The surface covered by this nanobody lies on a DUF2922 domain-containing protein from Bacillus thermotolerans. It takes in a helix, nearby strand residues and adjoining loops, and mixes nonpolar side chains with charged ones. All structures and outcomes here are computed, so changes in binding are predictions rather than measurements.

Target sequence: MNTVLELYFISQLGEEEKMTVRNPKPDLTADEIKSVMEDMIAADIFVTPSGAIASPSRARYVKRTTQDVEF

Starting nanobody: QVQLQESGGGLVQAGGSLRLSCAASGISFNKMINAWYRQTPGKQRERIAIIFSHDIIVYVDSVKGRFTISRDDAKNTMYLQMNSLIPEDTAVYYCNLAKLGSEPPLDFWGRGTQVTVSS

Folding the sequences together gives this model.
């Protein structure tokens, strides 16, 4: 079972841009996640097609499950 | 006095693996942003893997799925496991510790270790 943490930022040109974290800790709080997103912005090291990341937008855990269909 | 020492570099054939280590003294990895960078001649240093707070780890696309950054807090050592190496991975690899938001900003670098991948 794979879970990822998707981090969405607003770039300098105003577009929403996604970064994906694989194998995240399963129970990070909203405050912990936002704090890391602010650190990522402050590091000023991420460039997207629409410029540098400028502010946090949203975040989500995404969990993939599958179910076989029997005939 | 803060010191960072990389080790584990060398010559390896394409498809091979290496594990780089960065041991720190005078400062703890768990209180800093931890990163690996690499640099080829004539190019700027490229950030390839970062550990942020709460073990949030980010990689550049060129190394995703092949490289794994990790940290052993008991040994105060950071690692980069490099698998499925290709000649384009040839570079000097540097460890970096940074604390953004301090005044002045704290930013420490190792001396680098050479990785050479032959075809």
């Amino acid at each position: 079972m794979n879970t990822v943490l998707e981090l969405y930022f607003i770039s300098q040109l105003g577009e929403e841009e996604k970064m994906t974290v694989r194998n995240p800790k399963p129970d990070l709080t909203a405050d912990e996640i936002k704090s890391v997103m602010e650190d990522m912005i402050a590091a000023d090291i991420f460039v997207t097609p629409s410029g540098a990341i400028a502010s946090p937008s949203r975040a989500r855990y995404v969990k993939r499950t599958t179910q076989d269909v029997e005939f | 006095q803060v010191q960072l020492q990389e080790s584990g570099g060398g010559l390896v054939q394409a498809g091979g693996s290496l594990r780089l280590s960065c041991a720190a003294s005078g400062i703890s990895f768990n209180k800093m942003i931890n990163a690996w960078y690499r640099q080829t001649p004539g190019k700027q240093r490229e950030r390839i893997a970062i550990i942020f707070s709460h073990d949030i780890i980010v990689y550049v696309d060129s190394v995703k799925g092949r490289f794994t950054i990790s940290r052993d807090d008991a040994k105060n050592t950071m690692y980069l496991q490099m698998n499925s190496l290709i000649p384009e991975d040839t570079a000097v690899y540097y460890c970096n510790l940074a604390k953004l938001g301090s005044e002045p900003p704290l930013d420490f670098w190792g001396r680098g270790t050479q990785v050479t991948v032959s075809s």

Numbering is sequential along each chain, with no antibody scheme applied. Every edit is to the binder, and each mutant is built on and compared with the best design so far, called the current lead.

## Mutant 1

Phe52→Trp + His54→Phe alters CDR2, where Phe52 rests against target Val36, Asp39, Met40 and Phe46, and His54 against target Leu28 and Glu32. The pair is expected to hurt, and the starting design remains the current lead. The mutant cannot be placed reliably. Crowding or the loss of histidine's polarity could be responsible.

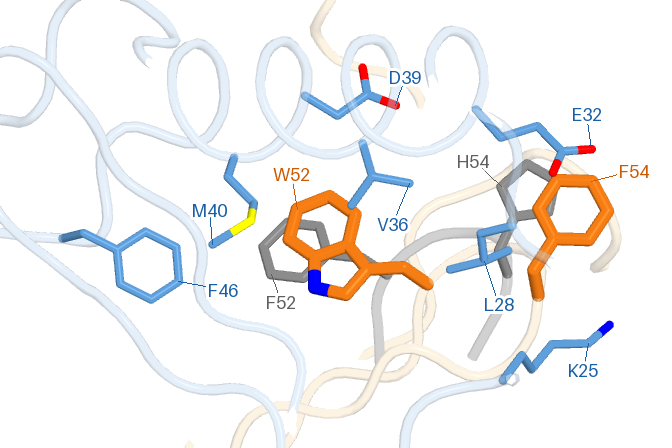
Phe52→Trp + His54→Phe, old side chains in gray and new in orange, with target residues including Leu28, Glu32, Val36 and Phe46 in blue. Dashes in these pictures mark polar contacts in a single prediction; only those that persist from model to model count as bonds in the text.

## Mutant 2

Ile50→Phe + Ile56→Lys replaces CDR2 residues that touch target Ile45 and target Val21, Leu28 and Val36, respectively. The predicted effect is strongly negative, and both edits are dropped. No dependable pose emerges. Burying a charge among nonpolar residues is probably costly, though the bulkier Phe50 may share the blame.

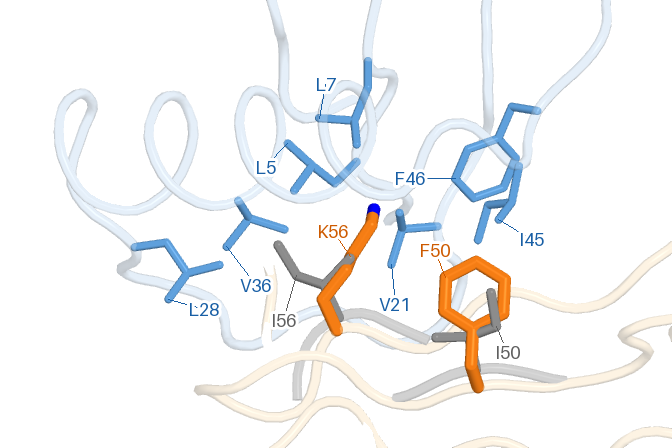
Ile50→Phe + Ile56→Lys laid onto the earlier design's pose, with target Val21, Leu28, Val36 and Ile45.

## Mutant 3

In Ser53→Ala + Pro105→Lys, the CDR2 serine grazes target Val36 and Asp39, while the CDR3 proline has no lasting contact. The modelled interaction gets stronger, and this mutant becomes the current lead. Ala53 only brushes Val36 and Lys105 finds no stable partner, so the contacts do not explain the gain.

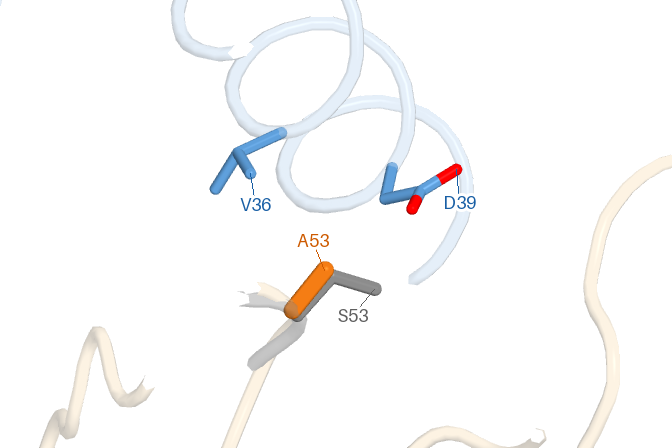
Ser53→Ala beside target Val36 and Asp39.

## Mutant 4

Ile56→Leu changes the CDR2 side chain lying against target Val21, Leu28 and Val36. It is predicted to weaken binding, so Ile56 stays. The binder's position becomes uncertain. Leucine is equally large and similarly nonpolar but branches farther from the backbone, which suggests that shape matters here.

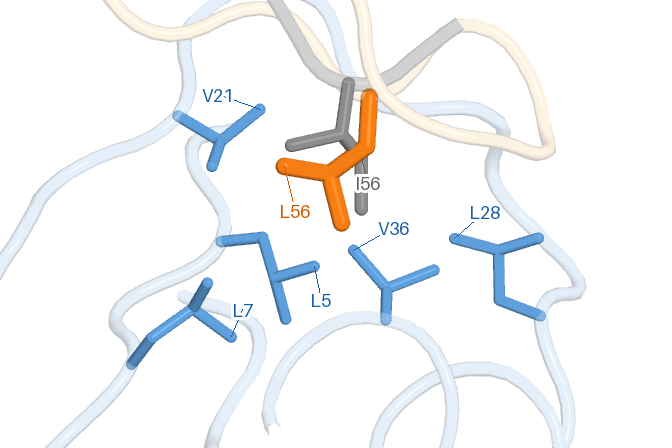
Ile56→Leu with target Leu5, Leu7, Val21, Leu28 and Val36.

## Mutant 5

Ile33→Arg edits a CDR1 residue with no consistent target contact. The predicted effect is neutral, and the current lead stands. Arg33 reaches target Ala43, but binder Leu100 loses its contact with that residue, so one contact may simply replace another.

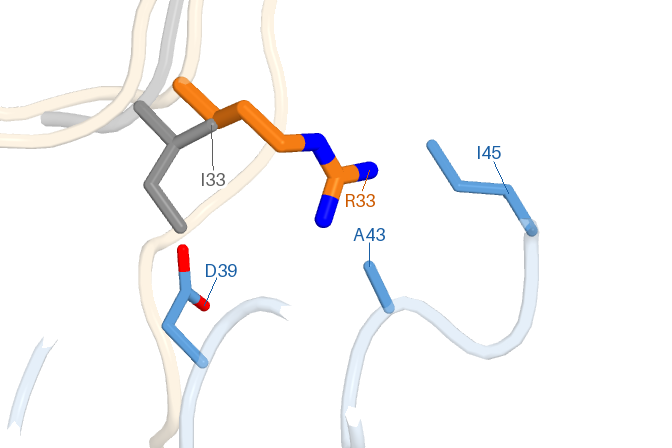
Ile33→Arg near target Asp39, Ala43 and Ile45.

## Mutant 6

Asp55→Gly concerns the CDR2 aspartate that lies against target Lys25 and forms a salt bridge with it. The edit is predicted to be harmful and is discarded. Gly55 makes no lasting contact. Losing the charge pair is the likely cause, although glycine may also loosen the loop.

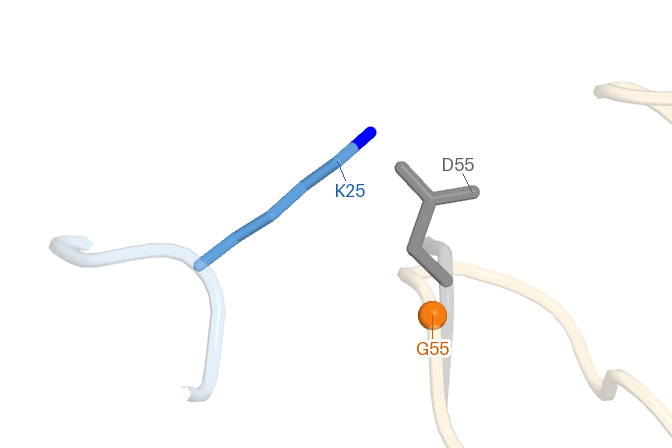
Ascp55→Gly beside target Lys25.

## Mutant 7

Ile57→Thr + Leu106→Lys replaces nonpolar residues in CDR2 and CDR3, neither in regular contact with the target. The pair is expected to help and joins the current lead. Thr57 skims target Thr20, Val21 and Arg22, while Lys106 stays unengaged. Polar side chains may suit these apparently exposed positions, but neither edit can be credited alone.

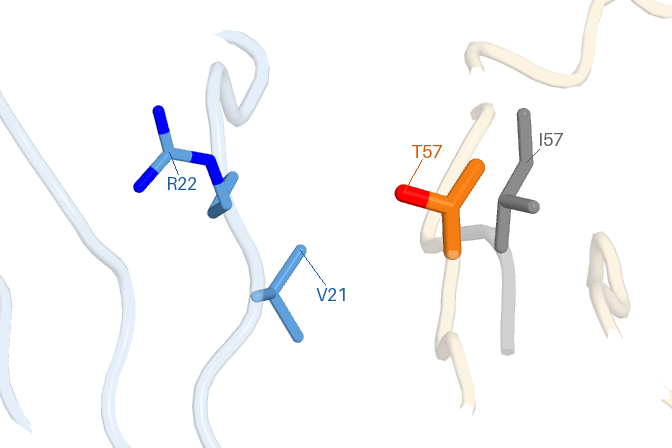
Ile57→Thr near target Val21 and Arg22.

## Mutant 8

Ile33→Val shortens a CDR1 side chain that, in the current lead, now meets target Ala43. Predicted binding is essentially unchanged, and Ile33 is retained. Val33 only grazes Ala43, and binder Leu100 loses target Ala42, suggesting that these particular contacts contribute little.

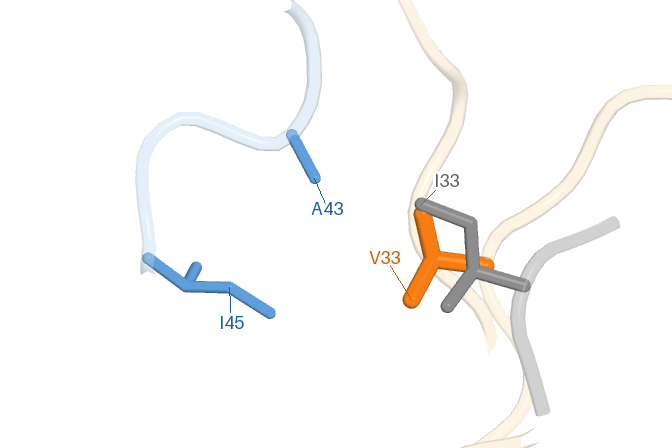
Ile33→Val with target Ala43 and Ile45.

## Mutant 9

His54→Asn + Lys105→Ile replaces the CDR2 ring against target Leu28 and Glu32 and the CDR3 lysine that now brushes target Ala43. The modelled interaction gets much weaker, and neither edit is kept. The pose is unreliable. Loss of the ring's packing, the lysine's charge or both could account for this.

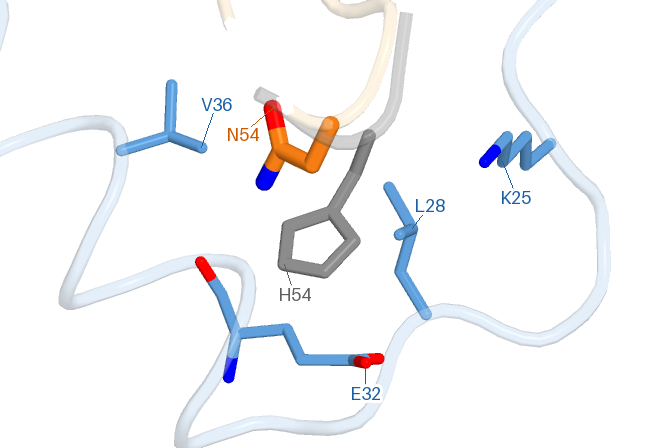
His54→Asn with target Lys25, Leu28, Glu32 and Val36.

## Mutant 10

Val58→Leu lengthens a CDR2 side chain that touches target Phe46. It is predicted to strengthen binding and is carried forward. Leu58 keeps Phe46 and also reaches target Met19 on a strand. The extra carbon probably lets it cover more of this nonpolar patch.

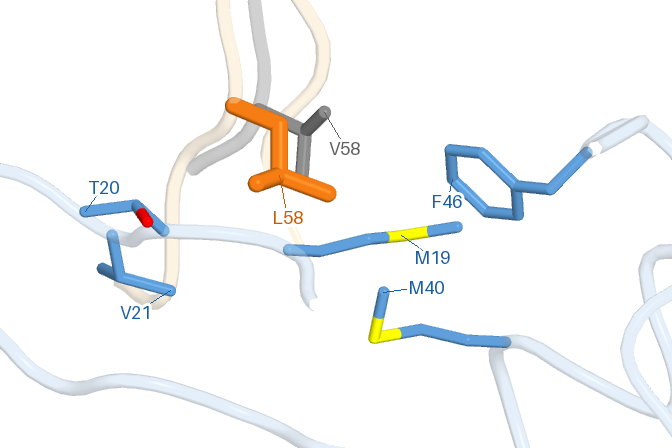
Val58→Leu with target residues including Met19, Met40 and Phe46.

## Mutant 11

In His54→Trp + Lys105→Arg, the histidine sits against target Leu28 and Glu32, and the lysine lightly touches target Ala43, Asp44 and Ile45. The predicted effect is negative, so the current lead stays. Trp54 keeps the same partners, and Arg105 hydrogen-bonds to the backbone of Ala43. These contacts leave the decline unexplained, and either edit could cause it.

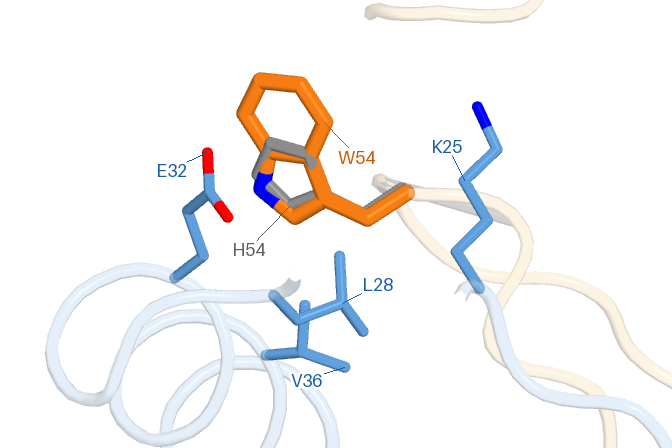
His54→Trp with target Lys25, Leu28, Glu32 and Val36.

## Mutant 12

Ala98→Leu enlarges a CDR3 residue that has no stable target contact. The edit is predicted to be helpful and enters the current lead. Leu98 meets target Ala43, and binder Lys105 settles against the same residue as binder Ile33 withdraws. Leucine plausibly fills space at the helix end that alanine cannot reach.

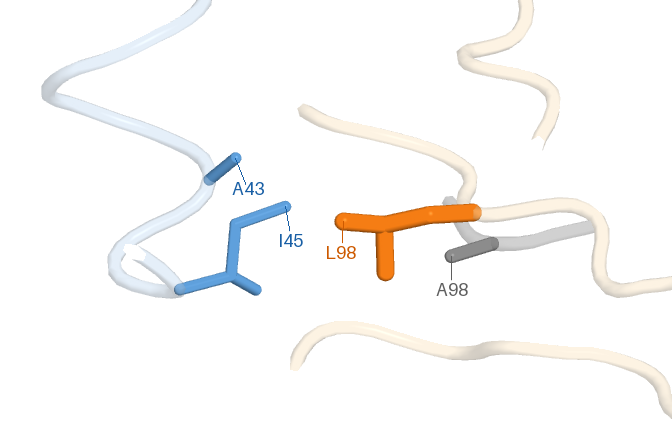
Ala98→Leu with target Ala43 and Ile45.

## Mutant 13

Met32→Val + Ser102→Val alters CDR1 and CDR3 at positions without persistent target contact. The pair is predicted to be harmless but brings no gain, and is set aside. Neither valine engages the target.

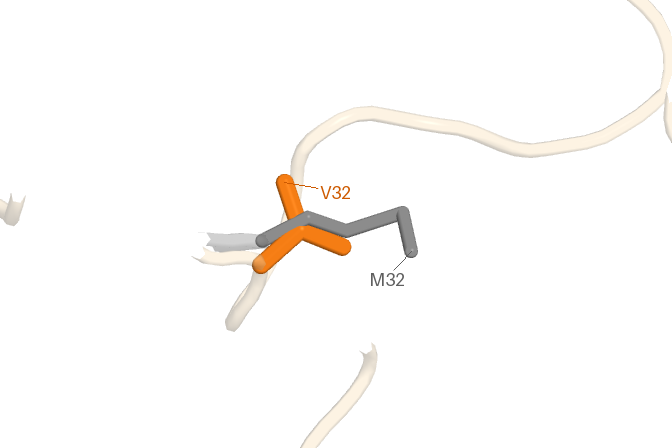
Met32→Val, with no target residue close enough to draw.

## Mutant 14

Asn30→Ser shortens a polar CDR1 residue lying off the interface. The modelled interaction stays about the same, and Asn30 remains. Serine also finds no partner, which probably explains the indifference.

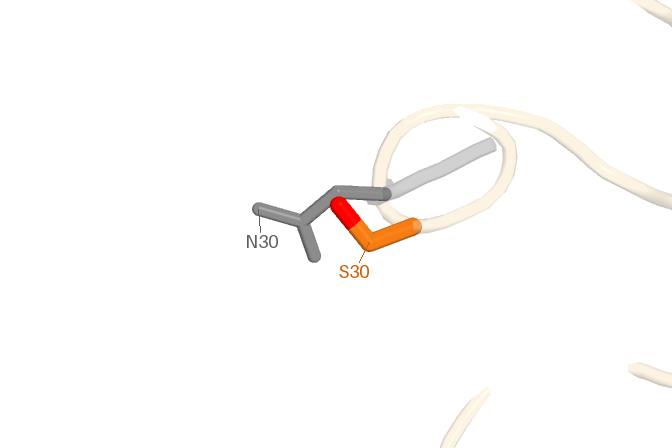
Asn30→Ser, with no target residue near enough to show.

## Mutant 15

Ser102→Val now comes alone, at a CDR3 position clear of the target. It is expected neither to help nor to hurt, and is not adopted. Valine's added nonpolar surface appears to have nothing to rest against.

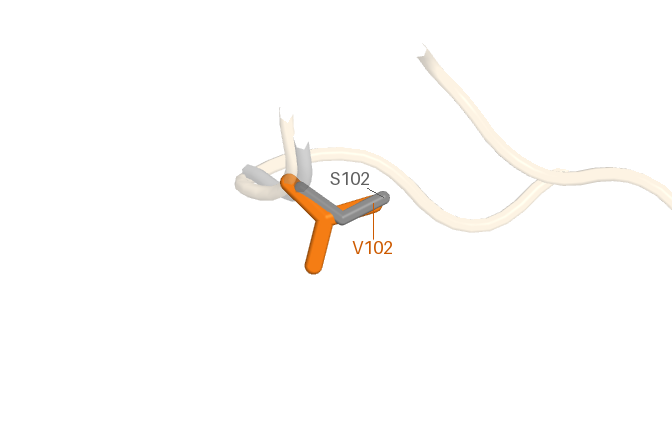
Ser102→Val, with the target too distant to draw.

## Mutant 16

Asn34→Gly removes a CDR1 side chain that has no regular target partner. The predicted effect is negligible, so the current lead holds. Gly34 likewise makes no contact, and the amide seems dispensable for the modelled interface.

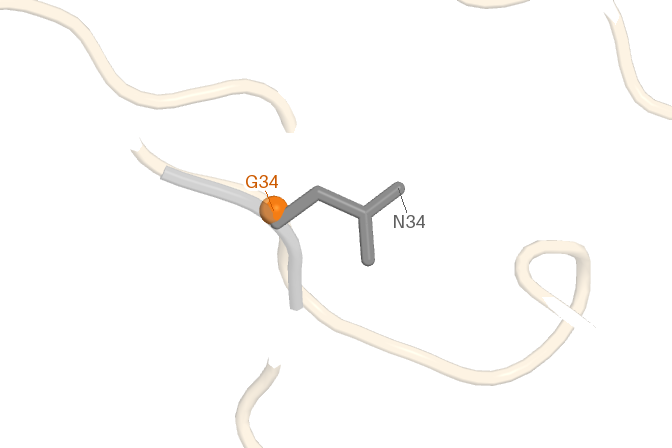
Asn34→Gly, with no target residue in drawing range.

## Mutant 17

Ser28→Ala takes a hydroxyl from CDR1, away from the interface. Predicted binding hardly moves, and Ser28 stays. Alanine is equally unengaged, as might be expected this far from the target.

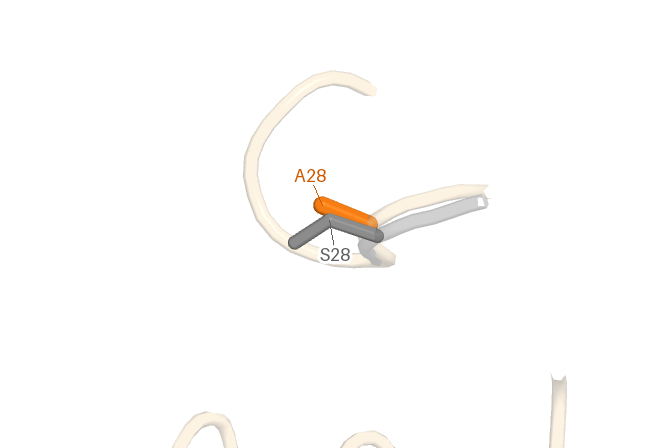
Ser28→Ala, with no target residue close enough to include.

## Mutant 18

Met32→Val is tested by itself, replacing a CDR1 methionine without lasting target contact. The predicted effect is neutral, and the edit is left out. Val32 touches nothing consistently, but binder Lys31 gains a salt bridge with target Asp39. An exposed charge pair may do little more than replace interactions with water.

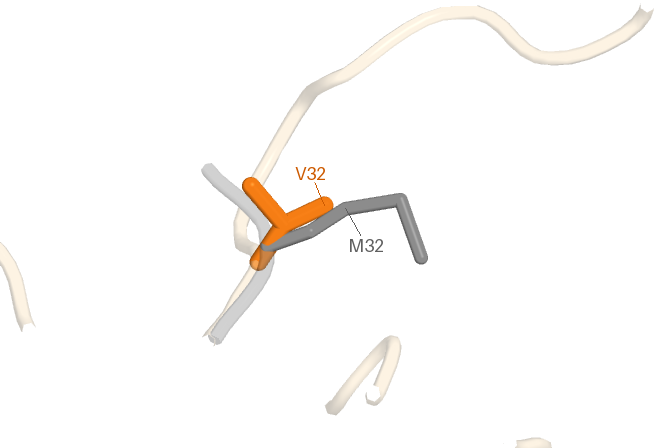
Met32→Val alone, with no target residue near enough to draw.

## Mutant 19

Ser28→Ala + Ile33→Val combines CDR1 edits at a serine clear of the target and an isoleucine that now grazes target Asp39 and Ala43. The modelled interaction is about as strong as before, and the current lead is kept. Neither new residue holds a contact, consistent with a marginal role for both positions.

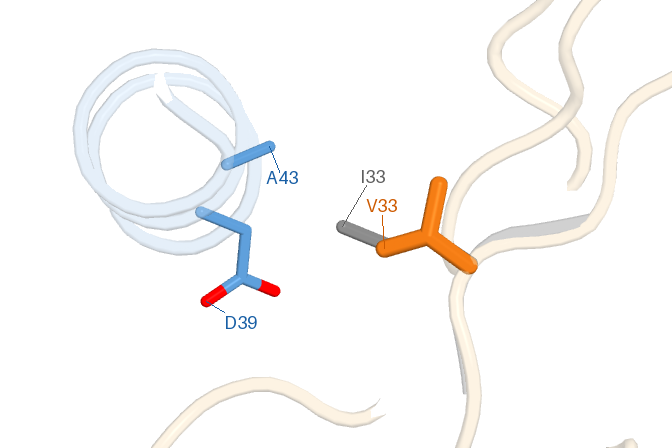
Ile33→Val near target Asp39 and Ala43.

## The resulting design

The best design is mutant 12, carrying Ser53→Ala + Ile57→Thr + Val58→Leu + Ala98→Leu + Pro105→Lys + Leu106→Lys. It is predicted to bind far more strongly than the start, and its interface is modelled with confidence.

Final sequence: QVQLQESGGGLVQAGGSLRLSCAASGISFNKMINAWYRQTPGKQRERIAIIFAHDITLYVDSVKGRFTISRDDAKNTMYLQMNSLIPEDTAVYYCNLLKLGSEPKKDFWGRGTQVTVSS

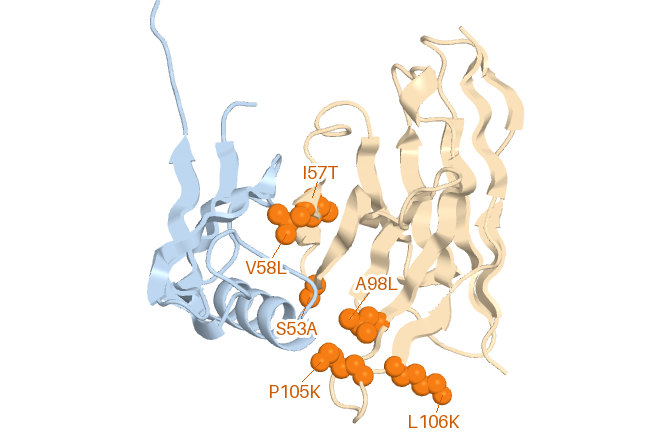
The final complex, target in pale blue and binder in pale orange, with side chains that differ from the start as orange spheres.

## What the target wants

The predictions favor a largely nonpolar CDR2 face with polar edges. Binder Ile56 fits against target Val21, Leu28 and Val36, and Leu58 spans target Met19 and Phe46. Binder Phe52 covers target Val36, Met40 and Phe46, and His54 lies against target Leu28 and Glu32; both look worth keeping, though neither was changed alone. An acidic residue at binder position 55 is favored opposite target Lys25.

At the helix end, the predictions favor leucine at binder position 98, against target Ala43. Binder Leu100 covers target Asp39, Ala42 and Ala43, and Lys105 meets both alanines. Framework Arg47 rests against target Ile45 and hydrogen-bonds to its backbone, although neither it nor Leu100 was edited.

The models disfavor leucine at binder position 56, glycine at 55, and the tested pairs that replace His54, enlarge Phe52 or put a charge at 56. Edits at CDR1 positions 28, 30 and 32 to 34, or at CDR3 position 102, offer no predicted gain, even when they bring a new contact.